The target is a chemoreceptor zinc-binding domain-containing protein from Roseicella aquatilis: MTGFPRVPSRIVNCGAVRMSEFLNSAISAHLSWKGQLRRAMESPTSLNVAEAESDCLCSLGKWLQGTKGKERDSSEFKSLVASHATFHKAAGRVARLIQAGKQQEATAALEGGEFATASKETVKAIMALKTKLAAA

The starting design is a 69-residue minibinder: EIEEFVKEAVEKAEKRLRENPKSNPSEVLMEFIDILEDFVRKNSGGGDSEYYDQLIQMAVREFLPILDQ

The predicted pose of the binder on its target:
Amino acid sequence: MTGFPRVPSRIVNCGAVRMSEFLNSAISAHLSWKGQLRRAMESPTSLNVAEAESDCLCSLGKWLQGTKGKERDSSEFKSLVASHATFHKAAGRVARLIQAGKQQEATAALEGGEFATASKETVKAIMALKTKLAAA
Amino acid sequence: EIEEFVKEAVEKAEKRLRENPKSNPSEVLMEFIDILEDFVRKNSGGGDSEYYDQLIQMAVREFLPILDQ
């Protein structure tokens, strides 16, 4: 005789899990730009200036442009759009300095305030959006 | 050595979050990233920057699920 009732599976929100994994991937990708730019100072031919300076060529940028629905209405989404655009402007400035052979200026720009601040703000904005979506 | 540092840093961050559940996850992550980048910068003395970047990415990937709990 079967004596135990089946325990219902917890309802898993697959969309939220996939979105969290995507946003975590976006954090890692954007943190990697510092390393990519630093490596480009050693080997400039590895540099993709268009990807560095554009906020619409990366996976996060494409997702931000393609997102529809009420996610676009949140302050977290709008803040991420703004901080992400600022990040790619700062990354593009570093990339162009590297391409111009201005290694000392590129190093200062990479380690200095504008790029470092934009990087941190973008990661914080991604985290805030991720938390917002998980709470919904 | 770097791999062991990353493992220890992740374990300490997990313990901090468990002991301080009201901590702001974004601030904890940014502090963790700052510590990792500073460690790599001080220890990368002309070494393989691609290897160090991969370790930072690995550490962030391992740390983020802890923050998602």

The site is a helical surface of the target. L31, I27, V123 and M127 form a hydrophobic patch, bordered by the positive charges of K34, R38, R39, K120, K124 and K130. The binder meets it with helices 2 and 3.

Every structure and outcome here comes from a model's prediction, and none from an experiment. Each round mutates the parent, the top-ranked binder up to that point.

## Round 1: positions 26, 61 and 68

The first mutations are S26→M, R61→Y and D68→Y. S26 grazes the target's K124, M127 and A128, and R61 grazes its S28. D68 hydrogen-bonds to target S20 and N24 and forms a salt bridge with K130.

The variant ranks far lower, and the model cannot place it with confidence. Losing D68's polar network is a plausible cause, though the other mutations may contribute.

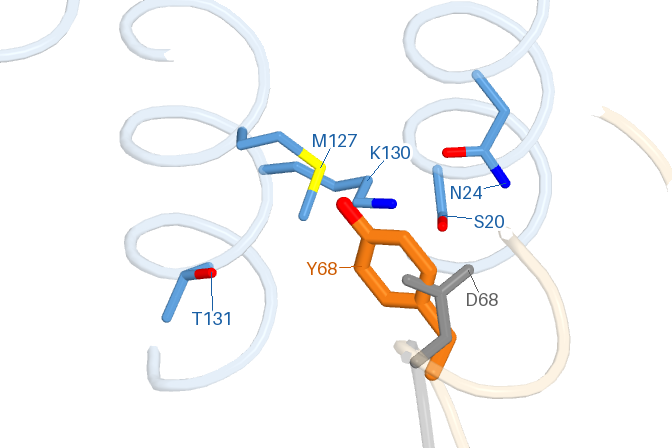
D68→Y, with the variant laid onto the parent's pose, shows the old side chain in gray, the new one in orange and target S20, N24 and K130 in blue. Throughout, dashed lines are the polar contacts of just the one model drawn; only those that persist from model to model count as bonds in the text.

## Round 2: positions 29 and 34

L29→A shortens a leucine resting on the target's M127, and D34→Q neutralizes an aspartate paired with its K120.

The predicted effect is negative, and no reliable pose emerges. A hydrophobic contact and a charge pair are given up together, so either could be responsible.

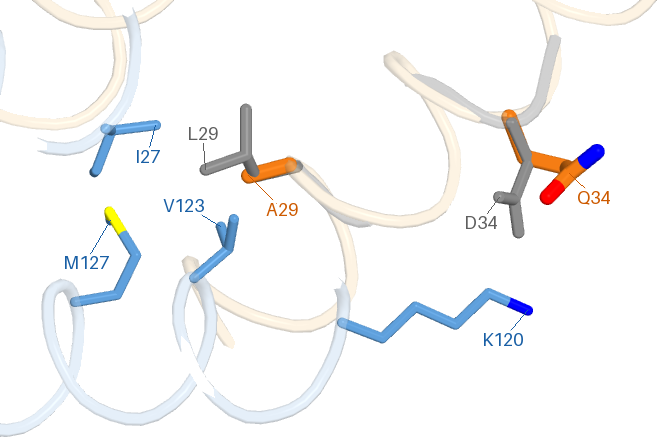
L29→A and D34→Q near target K120, V123 and M127.

## Round 3: positions 26, 29 and 64

Next come S26→N, L29→E and L64→F. S26 sits lightly against the target, L29 covers target M127, and L64 lies against N24 and I27.

This combination underperforms badly in silico, with its placement uncertain. Putting a charge against methionine is probably costly, and phenylalanine may fit poorly at 64.

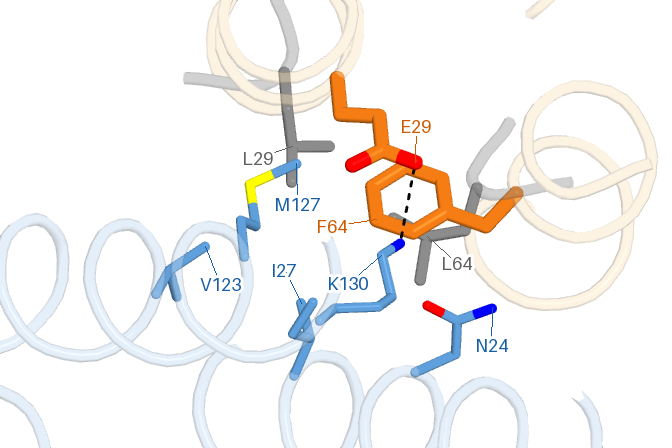
L64→F and L29→E near target N24, I27 and M127.

## Round 4: positions 26 and 30

S26→T adds a methyl group to the serine that skims the target's K124 and M127. M30→L replaces a methionine lying across its K120, V123 and K124.

The pair outperforms the parent in silico and becomes the new parent. T26 now sits firmly against target K124 and M127, while L30 keeps V123 and K124. These branched side chains may fit the surface more snugly, though their contributions can't be separated. Salt bridges also rearrange: the binder's E50 gains target R39, its D53 switches from R39 to R38, and its E37 loses K34.

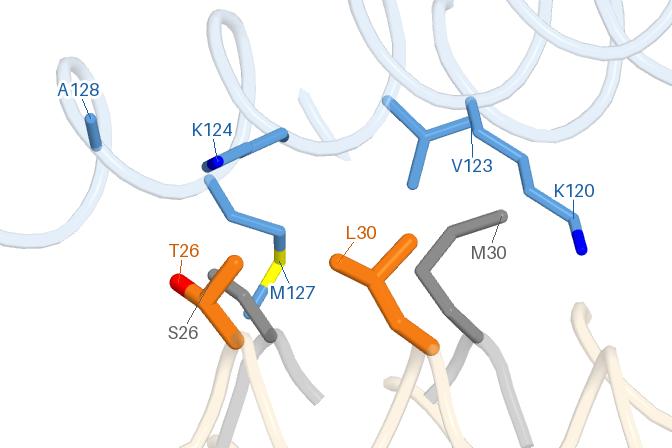
M30→L and S26→T beside target V123, K124 and M127.

## Round 5: positions 48 and 64

D48→Y changes a loop aspartate that pairs with the target's R38 but lies near its negative E111. L64→N puts a polar group where leucine meets target N24 and I27.

The calculation disfavors the variant. The pose shifts, with Y48 against target G35 and R38 and N64 hydrogen-bonded to N24. However, position 64 loses target I27, and the binder's L29 leaves V123 and M127. New polar contacts, including salt bridges elsewhere, apparently don't repay the lost packing.

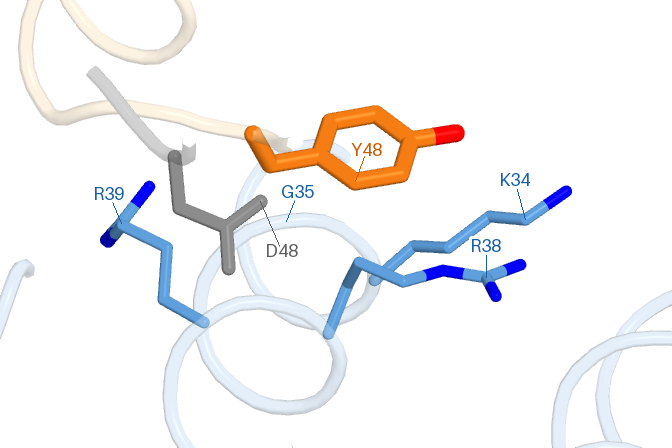
D48→Y near target G35 and R38, with the parent laid onto the new pose.

## Round 6: positions 25, 29 and 48

This round combines P25→V, L29→I and D48→G. P25 brushes the target's M127, L29 now rests on both V123 and M127, and D48 pairs with R38.

The design is predicted to bind worse. The binder shifts, none of the new residues holds a consistent contact, and its R41 approaches the like-charged target R38. Isoleucine branches closer to the backbone than leucine and may not reach the same surface, but the other mutations could also drive the shift.

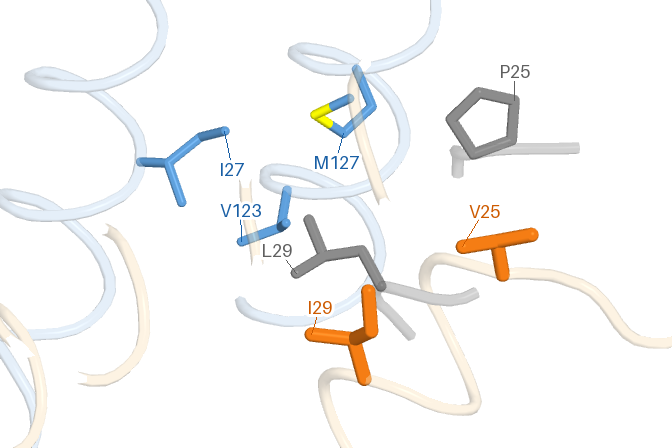
L29→I and P25→V near target I27, V123 and M127.

## Round 7: positions 29, 34 and 48

L29→V trims the leucine on the target's V123 and M127. D34→L and D48→T replace the aspartates paired with its K120 and R38.

The predicted effect is strongly negative, and the model settles on no dependable arrangement. Shrinking a hydrophobic contact while removing partners for the positive rim probably leaves too little to position the binder.

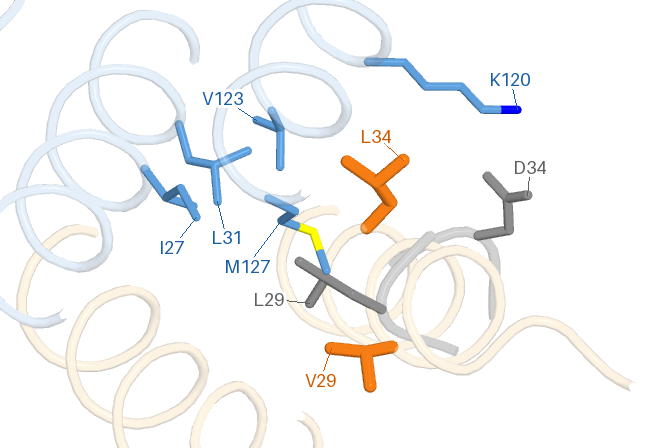
L29→V and D34→L near target K120, V123 and M127.

## Round 8: positions 29 and 50

L29→Q and E50→Q both install glutamine, one at the contact with target V123 and M127, the other at the salt bridge with target R39.

The variant falls far below the parent and has no trustworthy pose. An amide is a poor match for valine and methionine, which makes position 29 the likelier culprit, although it is not tested alone.

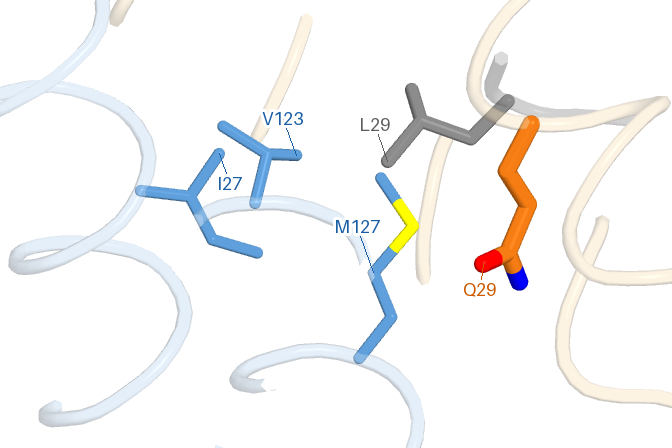
L29→Q near target I27, V123 and M127.

## Round 9: positions 57 and 58

Q57→L changes a glutamine lying against the target's S32. M58→S changes a neighbor with no lasting target contact.

This design is predicted to bind much better and takes over as parent. L57 spreads across target S28, L31 and S32, and the binder's R61 settles against S28. Extending hydrophobic coverage onto L31 is the likely reason. S58 stays clear of the target, though an indirect effect remains possible.

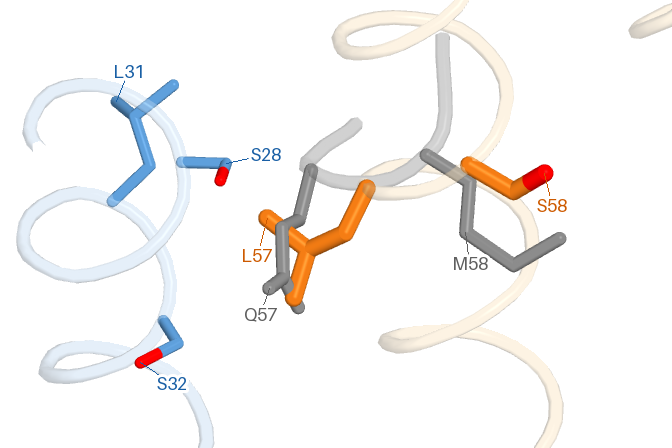
Q57→L and M58→S with target S28, L31 and S32.

## Round 10: positions 53 and 64

D53→S removes an aspartate that pairs with the target's R39 in this parent. L64→Y puts an aromatic ring in place of the leucine on target N24 and I27.

The result ranks lower. Y64 keeps those contacts and adds hydrogen bonds to target N24 and S28, but S53 only skims S32 and G35, and the binder's R61 loses S28. The added hydrogen bonds may not cover the cost of the missing salt bridge.

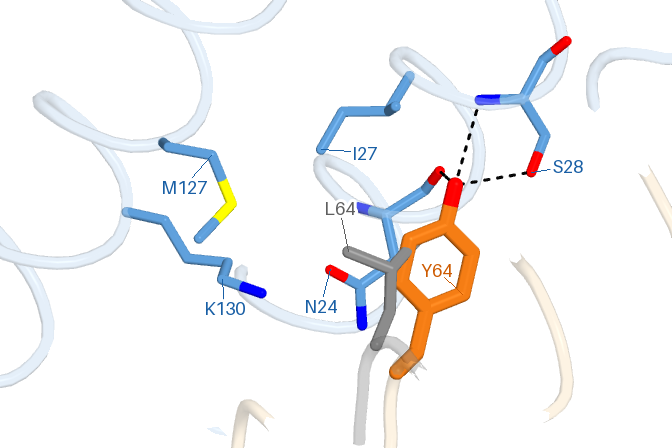
L64→Y beside target N24, I27 and S28.

## Round 11: positions 27 and 41

E27→Y and R41→F place aromatic rings at helix 2 positions that have no regular contact with the target.

The ranking is essentially unchanged, so the parent stays. Y27 just reaches target K124, F41 finds no partner, and the binder's R61 slips off S28. The rings seem too peripheral to add useful packing.

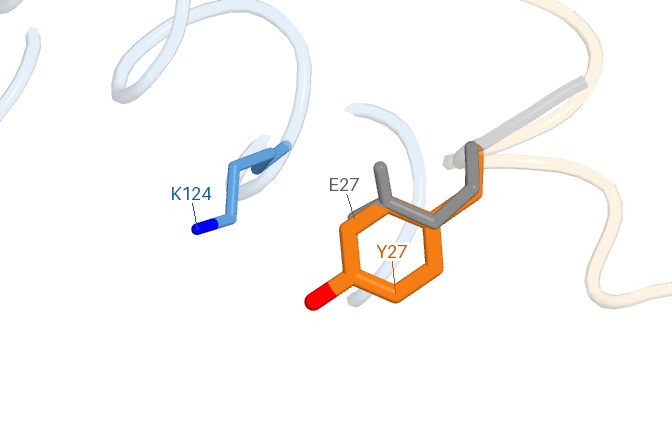
E27→Y near target K124.

## Round 12: positions 10, 49 and 50

The mutations are V10→L, S49→L and E50→L. V10 lies away from the interface in helix 1, S49 brushes the target's R39, and E50 rests against that arginine.

The calculation favors this variant, which becomes the parent. L49 lies against target R38, L50 against R38 and R39, and L10 stays off the target. Arginine has a hydrocarbon stem and a flat head that leucine can cover, which may explain the gain, though no mutation here is isolated.

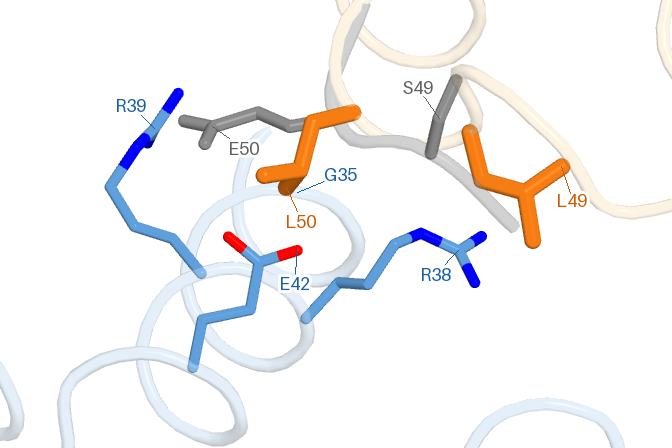
E50→L and S49→L near target R38 and R39, with the parent laid onto the new pose.

## Round 13: positions 33 and 41

I33→V takes a carbon from the side chain touching the target's L31. R41→K swaps positive residues outside the contact surface.

The variant underperforms in silico. V33 still meets target L31 and K41 grazes E111. Salt bridges form elsewhere, but the binder's L49 and L50 lose target R38, and its L57 loses S28. The smaller valine may let the binder settle less favorably.

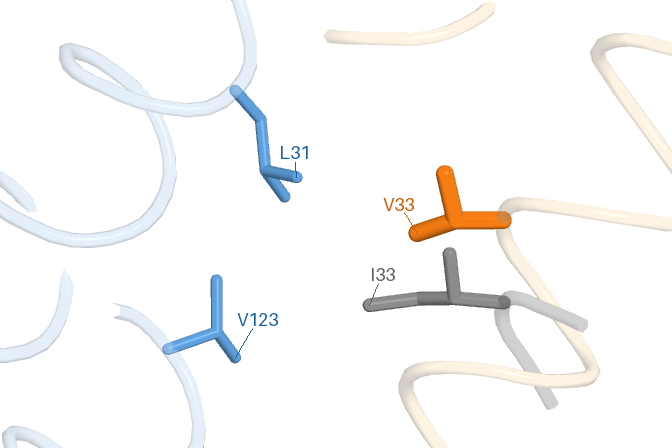
I33→V beside target L31 and V123.

## Round 14: positions 49 and 57

L49→Q makes the residue against target R38 polar, while L57→V shortens the one spanning target S28, L31 and S32.

The predicted effect is neutral, and the parent is kept. Q49 still lies along target R38, and V57 retains S28 and L31. This suggests that hydrophobic contact with L31 matters more at 57 than reaching S32, and that 49 need not be leucine.

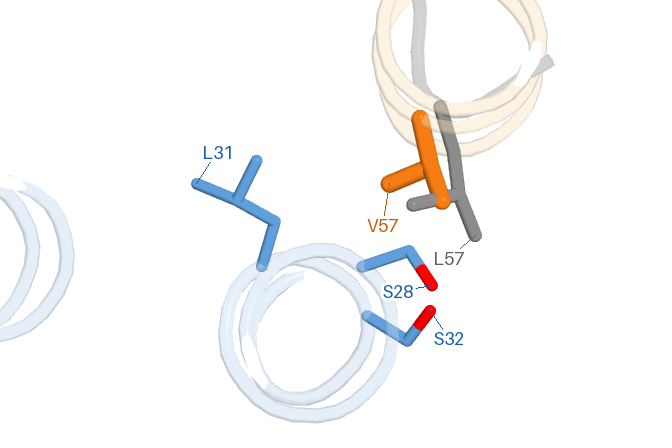
L57→V beside target S28, L31 and S32.

## Round 15: positions 11, 53 and 59

D53→E lengthens the acid that now touches the target's G35 and pairs with its R38. E11→D and A59→G alter residues outside the interface.

The calculation disfavors the set. E53 keeps the salt bridge but loses target G35, and the other new residues remain out of contact. The contacts explain little here; glycine may weaken helix 3, or the longer acid may fit less well.

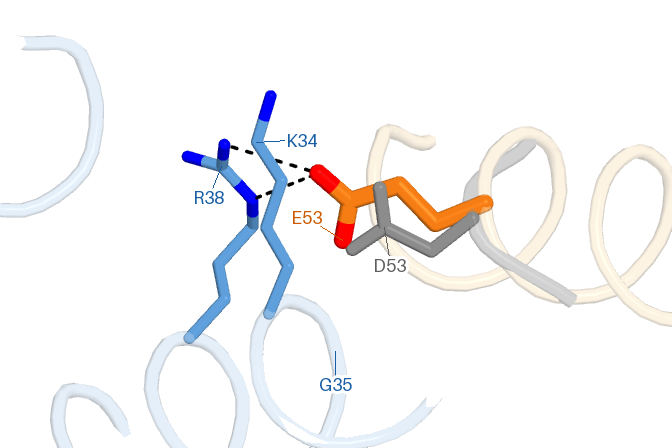
D53→E near target G35 and R38.

## Round 16: positions 29 and 49

L29→F enlarges the residue on the target's V123 and M127, and L49→Q again changes the one on its R38.

This design ranks below the parent. F29 keeps its target contacts and adds I27, while Q49 stays on R38. Since Q49 was tolerated in round 14, suspicion falls on the phenylalanine, which may touch more yet fit worse.

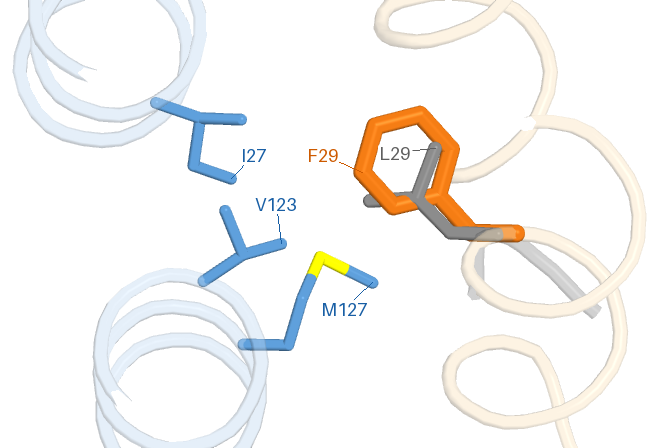
L29→F beside target I27, V123 and M127.

## Round 17: positions 23, 31 and 41

S23→V, E31→D and R41→K all change binder residues without a persistent target contact.

The variant ties with the parent, roughly, and is not kept. None of the new side chains engages the target. The apparent harmlessness of K41 here points to I33→V as the likelier problem in round 13.

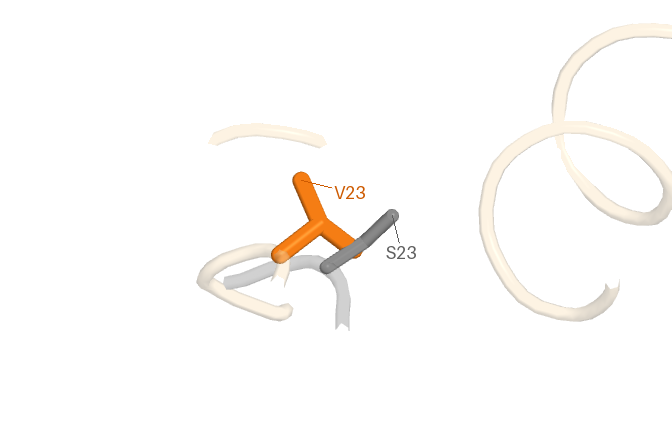
S23→V, with no target residue close enough to draw.

## Round 18: positions 29 and 53

L29→F returns at the contact with target V123 and M127, this time with D53→S at the contact with target G35 and R38.

The design is predicted to bind much worse. F29 meets target I27, L31 and V123 but leaves M127, and S53 offers R38 a hydrogen bond in place of a salt bridge. The binder's R61 also loses S28. Both mutations appeared in earlier disfavored variants, and their costs may add up.

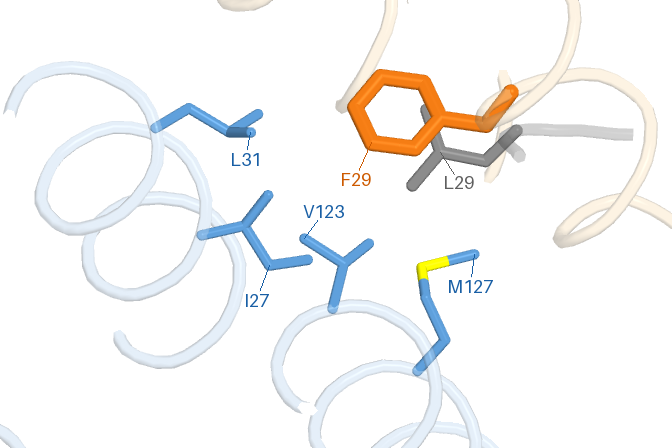
L29→F beside target I27, L31, V123 and M127.

## The final design

The best design overall comes from round 12: EIEEFVKEALEKAEKRLRENPKSNPTEVLLEFIDILEDFVRKNSGGGDLLYYDQLILSAVREFLPILDQ

It carries V10→L, S26→T, M30→L, S49→L, E50→L, Q57→L and M58→S. It ranks far above the start, and its interface is predicted with confidence.

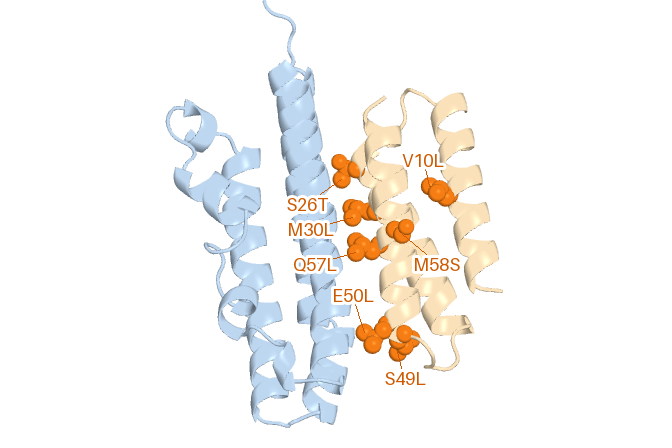
The whole final complex, with the target pale blue, the binder pale orange and the side chains that differ from the start as orange spheres.

## What this target wants

The predictions favor medium-sized aliphatic side chains over the hydrophobic patch. On the binder's helix 2, T26, L29 and L30 cover target V123, K124 and M127. Binder I33, V60 and L57 meet target L31, with valine apparently acceptable at 57, and binder L64 covers target I27. Every variant replacing L29 or L64 ranks lower, although each also carries other mutations.

At the rim, the predictions favor keeping aspartates: binder D34 for target K120, D53 for R38, and D68 for S20, N24 and K130. Yet a positive target residue does not always need an acid opposite it. The binder's L49 and L50 lie along the target's arginines, and glutamine also appears to serve at 49.

The changes to avoid, by these predictions, are polar, smaller or aromatic replacements at 29 and 64, trimming I33, and giving up those aspartates. Extra hydrogen bonds or a larger ring are not expected to make up for disturbing well-fitted packing.